The target is a PhoU domain-containing protein from Thermofilaceae.

Target sequence: MEVERGVERILSEASRDVKNNVIDPQQMRNLGMVLLSMGILTDQSYFYVLSNALYTLADAMSSFMRVSSMPLSLEYRGRTEKVLEEMRDEISQALKEMSDAIKERDSCKAMNSAAALLKLSYTINNLAENLKNIVVVGPEE

Starting minibinder sequence: MIISFEKKIKAFSNNPFTDEDYKEMLEELKEIGKNIPDSYKERSEYFLEIFEILIKMIEEKLKQ

Predicted structure:
Amino acid sequence: MEVERGVERILSEASRDVKNNVIDPQQMRNLGMVLLSMGILTDQSYFYVLSNALYTLADAMSSFMRVSSMPLSLEYRGRTEKVLEEMRDEISQALKEMSDAIKERDSCKAMNSAAALLKLSYTINNLAENLKNIVVVGPEE
Amino acid sequence: MIISFEKKIKAFSNNPFTDEDYKEMLEELKEIGKNIPDSYKERSEYFLEIFEILIKMIEEKLKQ
Repeated sequence: MEVERGVERILSEASRDVKNNVIDPQQMRNLGMVLLSMGILTDQSYFYVLSNALYTLADAMSSFMRVSSMPLSLEYRGRTEKVLEEMRDEISQALKEMSDAIKERDSCKAMNSAAALLKLSYTINNLAENLKNIVVVGPEE
Repeated sequence: MIISFEKKIKAFSNNPFTDEDYKEMLEELKEIGKNIPDSYKERSEYFLEIFEILIKMIEEKLKQ
């Protein structure tokens, strides 16, 4: 109960922070380890899915941040920032839903929030891969 | 040290965790707790409390 309440609060605060700032991948990894440990220690398998979603998001964001820090044309910077802004709202909503699911002990809502984060992570990974190809080859002449 | 994909598979396949598995979890939780950045000061208190609880639960498992 105490651990679940702490996780609920950290997720709620992270949701709020994401709306205002870039998400911190290491914080998501730390939460992922907590959720994995909870799943193992309490024998509640839906926590493994939540843990995986957070690690996957963290890895996707880390990859995107590395690629987006490379020299890009102003056009690509503007486009990537716009997409990231839109995704911040979706990531924030999914983190809030995950927080609510843990508070309510609603495994179906938890699984839905994890699915949303995994889909967003896939999108982020695709964006990072596309940017990596542009940077390596260079922009069109 | 990071909890491996092998441990996730053990949890999903209902294979029992050994003392070595729990010791690896304990080491990773302690390492994460040492490296929580100051930039998370408000959350750092929550993280440290959570990690302390999880560490105690693992230590109890190891006594059994």

None of these binders was made or assayed, so every structure and every effect on binding described here is a prediction.

The first design carried L29T+I50N, and computed binding went down relative to the starting binder, which served as the reference. The changes put polar side chains in place of hydrophobic ones on the binder's second and third helices. Neither sequence could be placed on the target with confidence, so there were no contacts to explain the drop. Both changes were discarded.

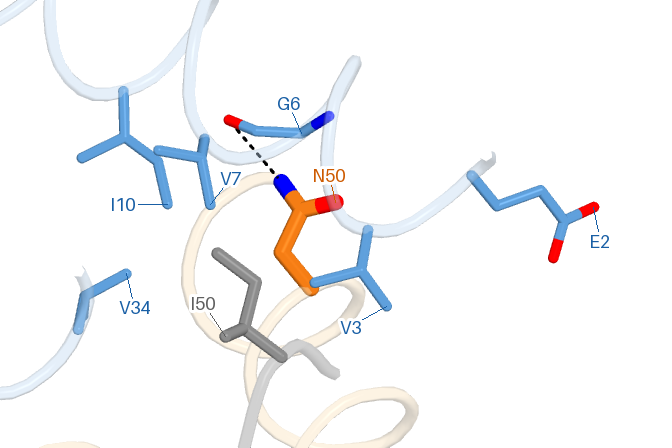
The I50N change near target Val3, Gly6, Ile10 and Val34, with the old side chain in gray, the new one in orange and target residues in blue, as in all the close-ups. These views use one predicted model apiece and draw its polar contacts as dashes; the text goes by what most predictions agree on, which may be fewer bonds.

With A11W+I50Y+K61F, computed binding also went down. This design added aromatic bulk at binder position 11 on the first helix and at positions 50 and 61 on the third. Large rings can bury much surface when there is room for them, but the binding mode remained uncertain and the loss could not be traced to any one of them. The starting binder stayed the reference.

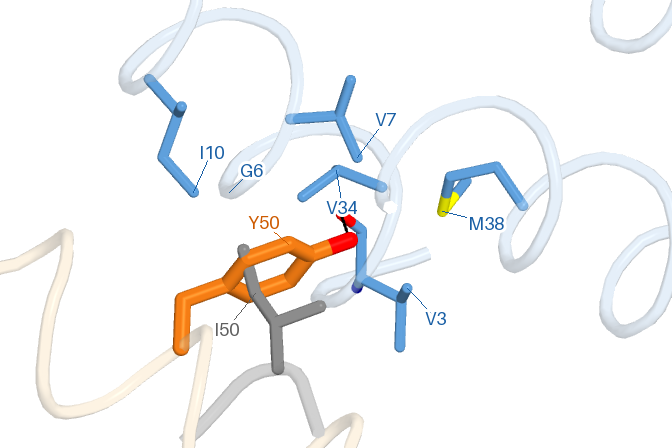
The I50Y change, shown with target Val3, Gly6, Val7, Ile10, Val34 and Met38.

A11D+F12V+E49N lowered computed binding too. On the binder's first helix, it introduced a negative charge and replaced the neighboring ring with a small branched side chain, while on the third it removed a negative charge. Again no reliable complex emerged to suggest a cause, and the changes were dropped.

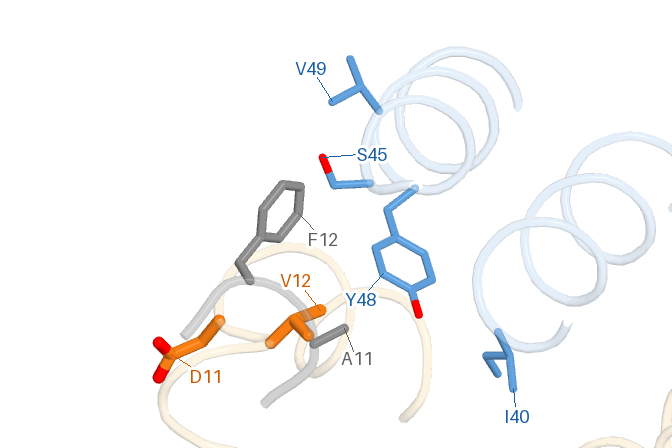
The F12V and A11D changes beside target Ile40, Ser45, Tyr48 and Val49.

The single change L54M sent computed binding down. Methionine kept this position on the binder's third helix hydrophobic, but exchanged a branched side chain for a longer, more flexible one. With the placement on the target unresolved both before and after, the reason was unclear. Leu54 was retained.

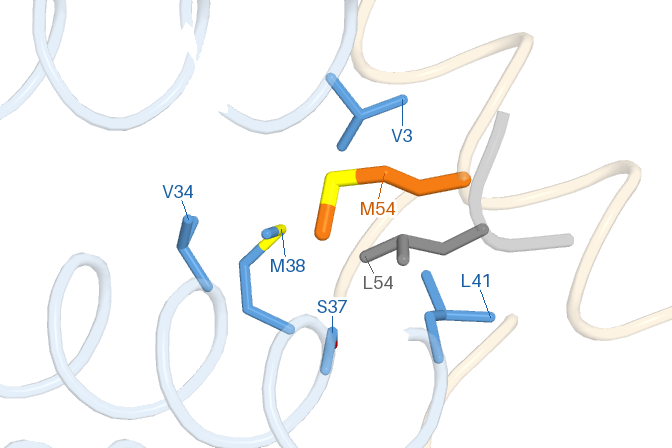
The L54M change among target Val3, Val34, Ser37, Met38 and Leu41.

For R43E+K61R, computed binding fell below the reference. Both positions lay on the binder's third helix, where the first change reversed a positive charge and the second preserved one. The model still found no dependable way to dock the binder, so no particular charge pairing could be blamed. Neither change was kept.

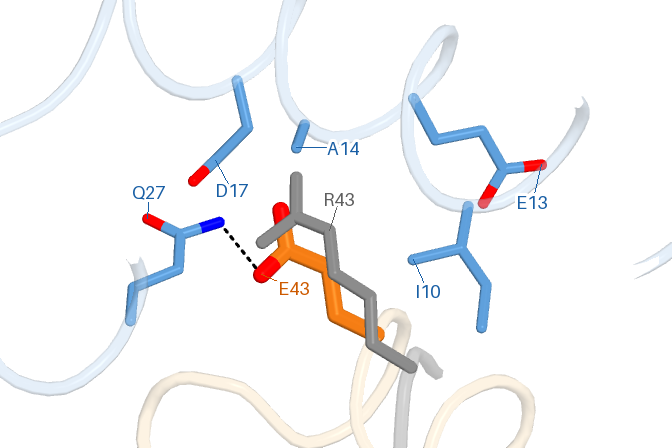
The R43E change, shown with target Ile10, Glu13, Ala14, Asp17 and Gln27.

I50V came next, and computed binding went up sharply. The binder now settled into a defined position, with Val50 on its third helix resting against target Gly6. Glycine has no side chain, so it lets a neighboring helix approach closely if the residue facing it is compact. Valine is one carbon smaller than isoleucine and still hydrophobic, which probably permitted that approach. The same reasoning would fit the earlier losses with polar asparagine and bulky tyrosine here, although those came with other changes. The I50V design became the reference.

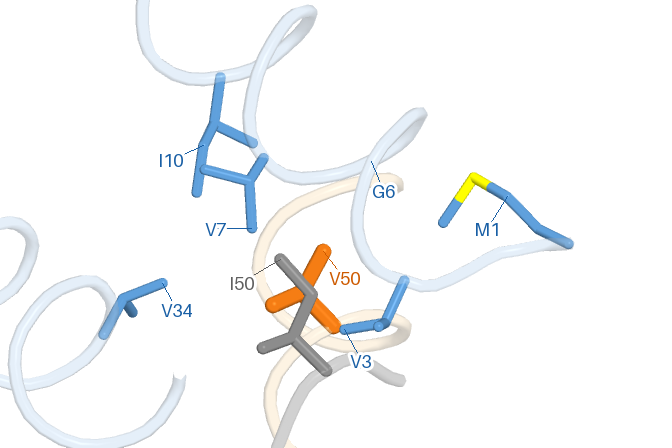
The I50V change beside target Met1, Val3, Gly6, Val7, Ile10 and Val34.

When L29M+Y40W was added, computed binding went down. Met29, on the binder's second helix, lay against target Met33 just as leucine had. In the loop that followed, binder Tyr40 had both touched target Gln27 and formed a hydrogen bond with it. Tryptophan kept the touch and reached target Asn30, but lost the hydrogen bond.

Other contacts shifted as well. Binder Phe12, Met25 and Phe51 gained target Val49, Leu36 and Met33, respectively, while binder Phe47 lost target Leu31 and binder Lys61 lost target Leu41. The added packing apparently did not make up for these losses, and the reference was unchanged.

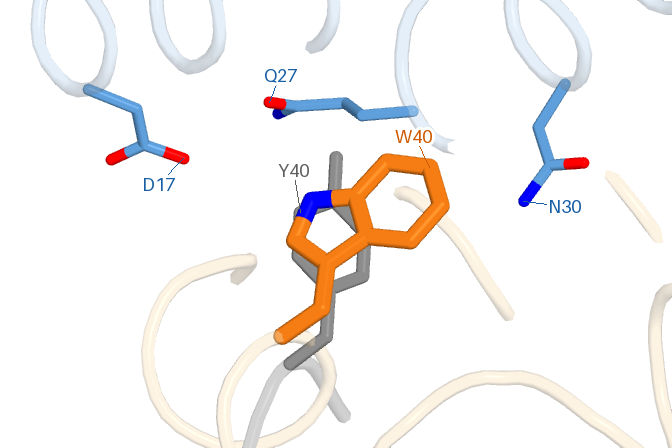
The Y40W change, shown with target Asp17, Gln27 and Asn30.

K7L+K8R+I58A raised computed binding. The two lysines on the binder's first helix had made no lasting contact with the target. In their place, Leu7 brushed target Met33, Leu36 and Ile40, and Arg8 lay against target Leu36 and Tyr55. Arginine's flat, charged end is well suited to lying alongside an aromatic ring. Nearby, binder Ser4 picked up target Tyr55, and binder Phe12 reached target Val49 and Asn52.

On the binder's third helix, Ala58 only grazed target Leu41, which isoleucine had pressed against, and Lys61 lost its contact with the same residue. Closer engagement of the first helix seemed to outweigh this, though no single change could be credited. All three were carried into the new reference.

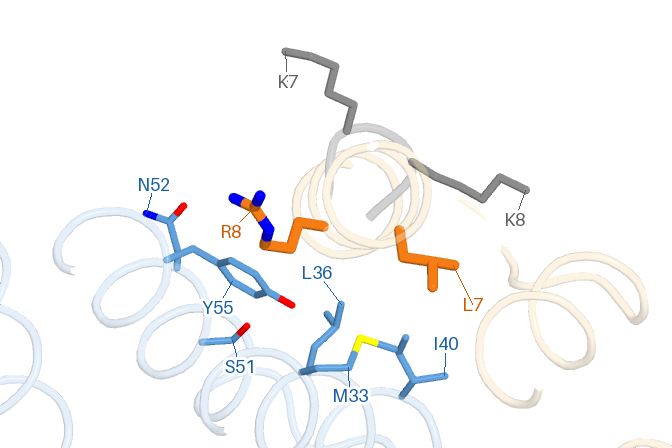
The K8R and K7L changes near target Met33, Leu36, Ile40, Asn52 and Tyr55, with the old binder overlaid on the new pose.

Under L54R, computed binding went down steeply. Leu54 on the binder's third helix had nestled among target Val3, Val34, Ser37, Met38 and Leu41, a largely hydrophobic patch. With arginine there, the binder could no longer be docked reliably. Burying a charge without an acidic partner is costly, which was the likely cause. Since methionine had also lowered computed binding, leucine's shape probably mattered along with its hydrophobicity. The change was rejected.

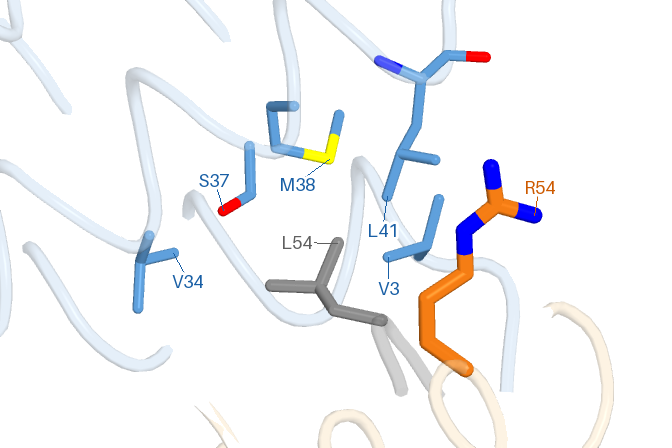
The L54R change among target Val3, Val34, Ser37, Met38 and Leu41, with the variant overlaid on the earlier design's pose.

Y40Q+L54W produced a large fall in computed binding, and here too the defined binding mode disappeared. Glutamine removed the ring with which binder Tyr40 had leaned on target Gln27. Tryptophan put a broad, rigid side chain into the patch around target Val34 and Met38 that Leu54 had filled. Crowding there would fit a site shaped for leucine, but the loop change may have contributed. Both were set aside.

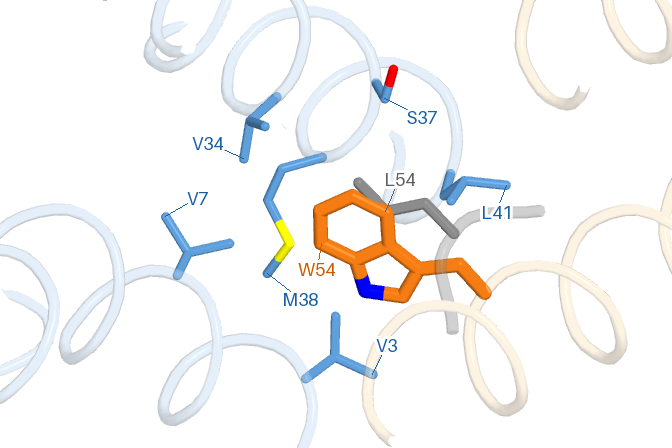
The L54W change, shown with target Val3, Val7, Val34, Ser37, Met38 and Leu41.

In the design with R8N+Y40L+S44V, computed binding dropped far below the reference. Binder Arg8 had reached target Leu36 and Tyr55, binder Tyr40 had touched target Gln27, and binder Ser44 on the third helix had formed a hydrogen bond with target Glu13. Asparagine is much shorter than arginine, leucine lacks tyrosine's ring and hydroxyl, and valine's side chain cannot form hydrogen bonds. No trustworthy complex remained to show which loss mattered most, and none of the changes was kept.

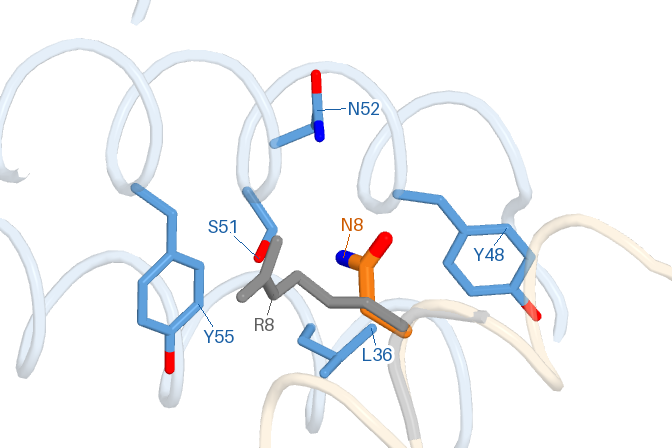
The R8N change near target Leu36, Tyr48, Ser51, Asn52 and Tyr55.

Computed binding went up with S4V+I9K, both on the binder's first helix. Ser4 had touched only target Tyr55, whereas Val4 lay against both Tyr55 and Met33, offering a nonpolar side chain to a ring and a hydrophobic neighbor. Binder position 9 had no persistent target contact as either isoleucine or lysine, and binder Arg8 let go of target Leu36. The valine was the more visible explanation, but it was never tried alone. This design took over as the reference.

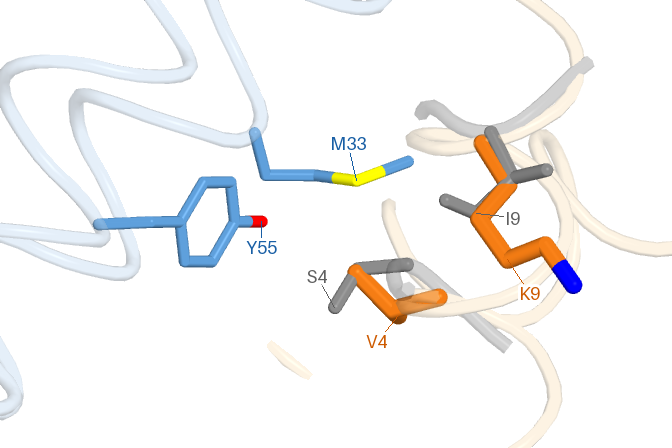
The S4V and I9K changes, shown with target Met33 and Tyr55.

A11G+Y46I brought computed binding down. Ala11 on the binder's first helix had sat against target Tyr48, and glycine left only a faint contact. Glycine also tends to loosen a helix. On the binder's third helix, Ile46 kept tyrosine's contacts with target Met1 and Arg9 and added Ile10. Binder Arg8 regained target Leu36, but a backbone hydrogen bond linking binder Glu45 with target Glu13 was lost. Removing the alanine methyl group was a plausible cause of the decline, though not an isolated one. The reference stood.

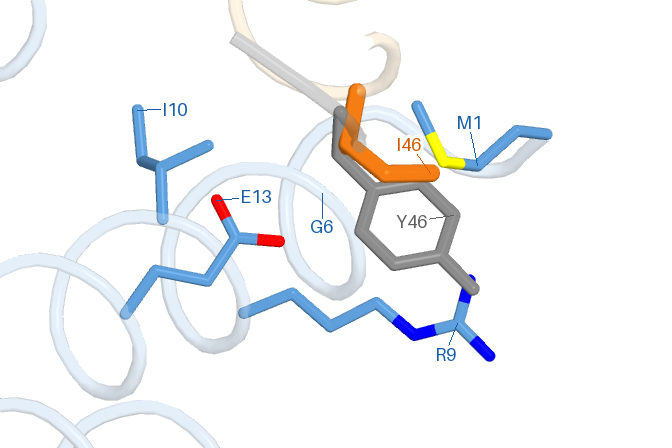
The Y46I change beside target Met1, Gly6, Arg9, Ile10 and Glu13.

With S44K+Y46I, computed binding went up. Binder Ile46 now fitted against target Gly6 and Ile10 as well as Met1 and Arg9, suggesting that a compact hydrophobic side chain suited this surface. Binder Lys44 gave up serine's hydrogen bond to target Glu13 and found no steady partner. However, binder Arg43 gained packing against Glu13, and binder Tyr40 gained both packing and a hydrogen bond with target Asp24.

These gains came despite the loss of contacts from binder Phe17, Leu29 and Ile32 to target Tyr48, Ser37 and Asn30, respectively. Because Y46I had now appeared in both a losing and a winning design, its partner change evidently mattered, and isoleucine alone could not take the credit. The pair was adopted as the reference.

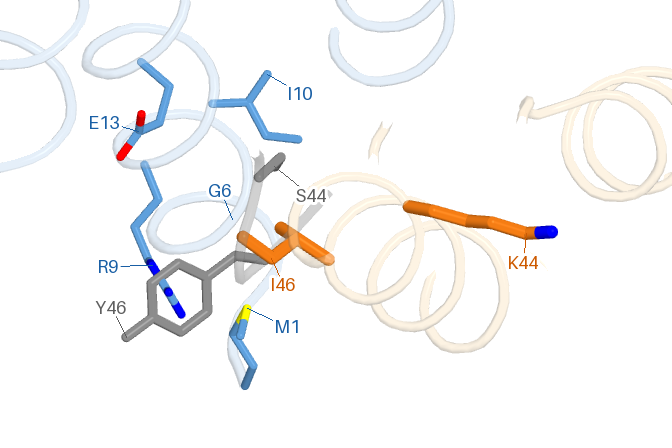
The Y46I and S44K changes near target Met1, Gly6, Arg9, Ile10 and Glu13.

After L7F+I46K, computed binding went down by a wide margin. Binder Phe7 pressed against target Met33, Leu36 and Ile40, where leucine had only skimmed the latter two. Binder Lys46 kept target Ile10 and formed a salt bridge with target Glu13, but gave up Met1, Gly6 and Arg9. Binder Val50 picked up target Gly6.

Elsewhere, binder Val4 lost target Met33, binder Arg8 lost a hydrogen bond to target Asn52, and binder Tyr22 lost target Ile40. The larger ring may have displaced its neighbors, and an exposed salt bridge may have been a poor trade for close packing. Both changes were discarded.

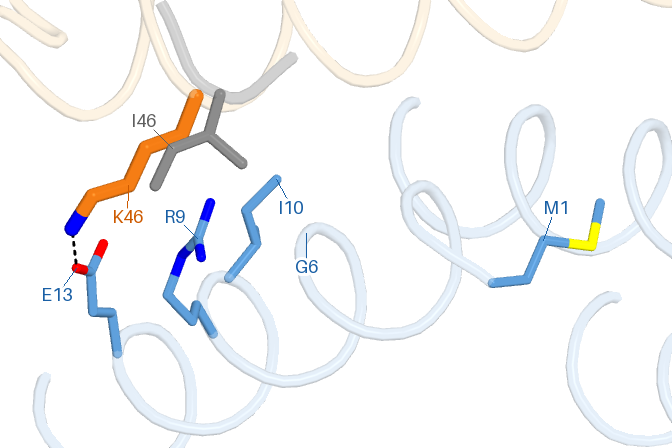
The I46K change, shown with target Met1, Gly6, Arg9, Ile10 and Glu13.

M25L+E52D left computed binding essentially level. On the binder's second helix, leucine met the same target residues as methionine had, namely Ser37, Ile40 and Leu41. Binder position 52 on the third helix made no sustained contact with either acidic side chain. New contacts from binder Leu7 to target Ile40, from binder Arg8 to target Leu36, and from binder Tyr40 to the backbone of target Gln27 brought no clear benefit. The reference was retained.

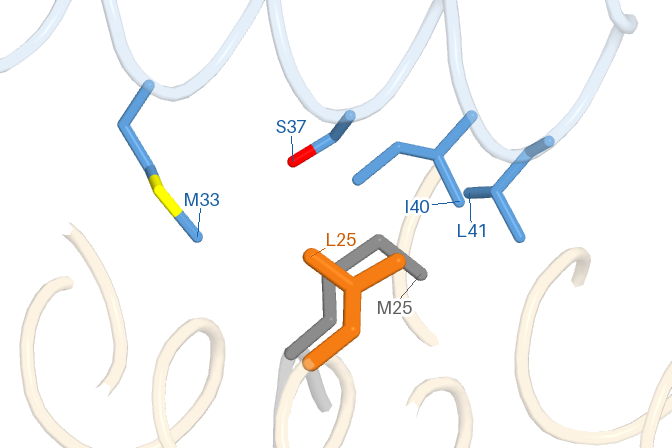
The M25L change beside target Met33, Ser37, Ile40 and Leu41.

The best design overall was therefore the one reached with S44K+Y46I, which carried S4V+K7L+K8R+I9K+S44K+Y46I+I50V+I58A relative to the start. Its computed binding was far higher than the starting binder's, and its interface was predicted with confidence.

Final sequence: MIIVFELRKKAFSNNPFTDEDYKEMLEELKEIGKNIPDSYKERKEIFLEVFEILIKMAEEKLKQ

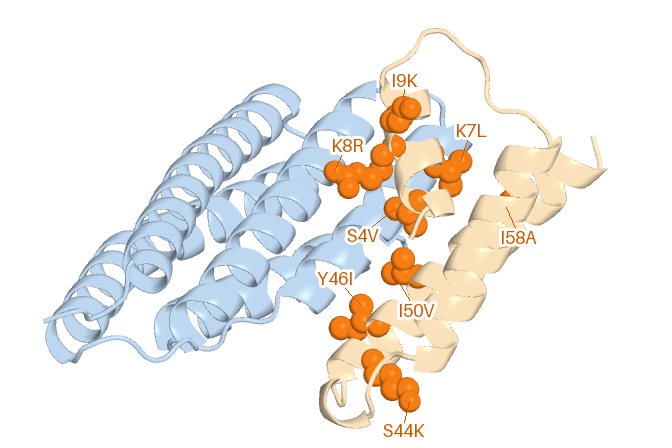
The whole final complex, with the target in pale blue, the binder in pale orange and the side chains that differ from the start as orange spheres.

For this target, the predictions favored a closely fitted hydrophobic face on the binder's third helix. The clearest preferences were a compact valine at binder position 50, which ended up against target Val3 and Val34, and leucine at 54, in the patch around target Val34, Met38 and Leu41. Binder Ile46 covered the surface around target Gly6 and Ile10, supported by Phe47, Phe51, Ile53 and Met57. On the binder's second helix, methionine or leucine at 25 served against target Ile40 and Leu41, while Leu29 and Ile32 met target Met33.

Around that core, the favored binder used Val4 and the long Arg8 against target Tyr55, with Arg8 also forming a hydrogen bond to target Asn52. Binder Ala11 and Phe12 lay against target Tyr48. At the polar edge, binder Tyr40 formed a hydrogen bond with target Asp24, binder Glu42 paired with target Arg9, and binder Arg43 formed salt bridges with target Glu13 and Asp17.

The predictions most clearly disfavored a charge at binder position 54. With less certainty, since these changes came in combinations, they also argued against large aromatic rings at 7, 50 or 54, lysine at 46, glycine at 11, shortening Arg8 and replacing Tyr40. They favored nonpolar side chains sized to the available space, with charged groups kept at the rim of the interface.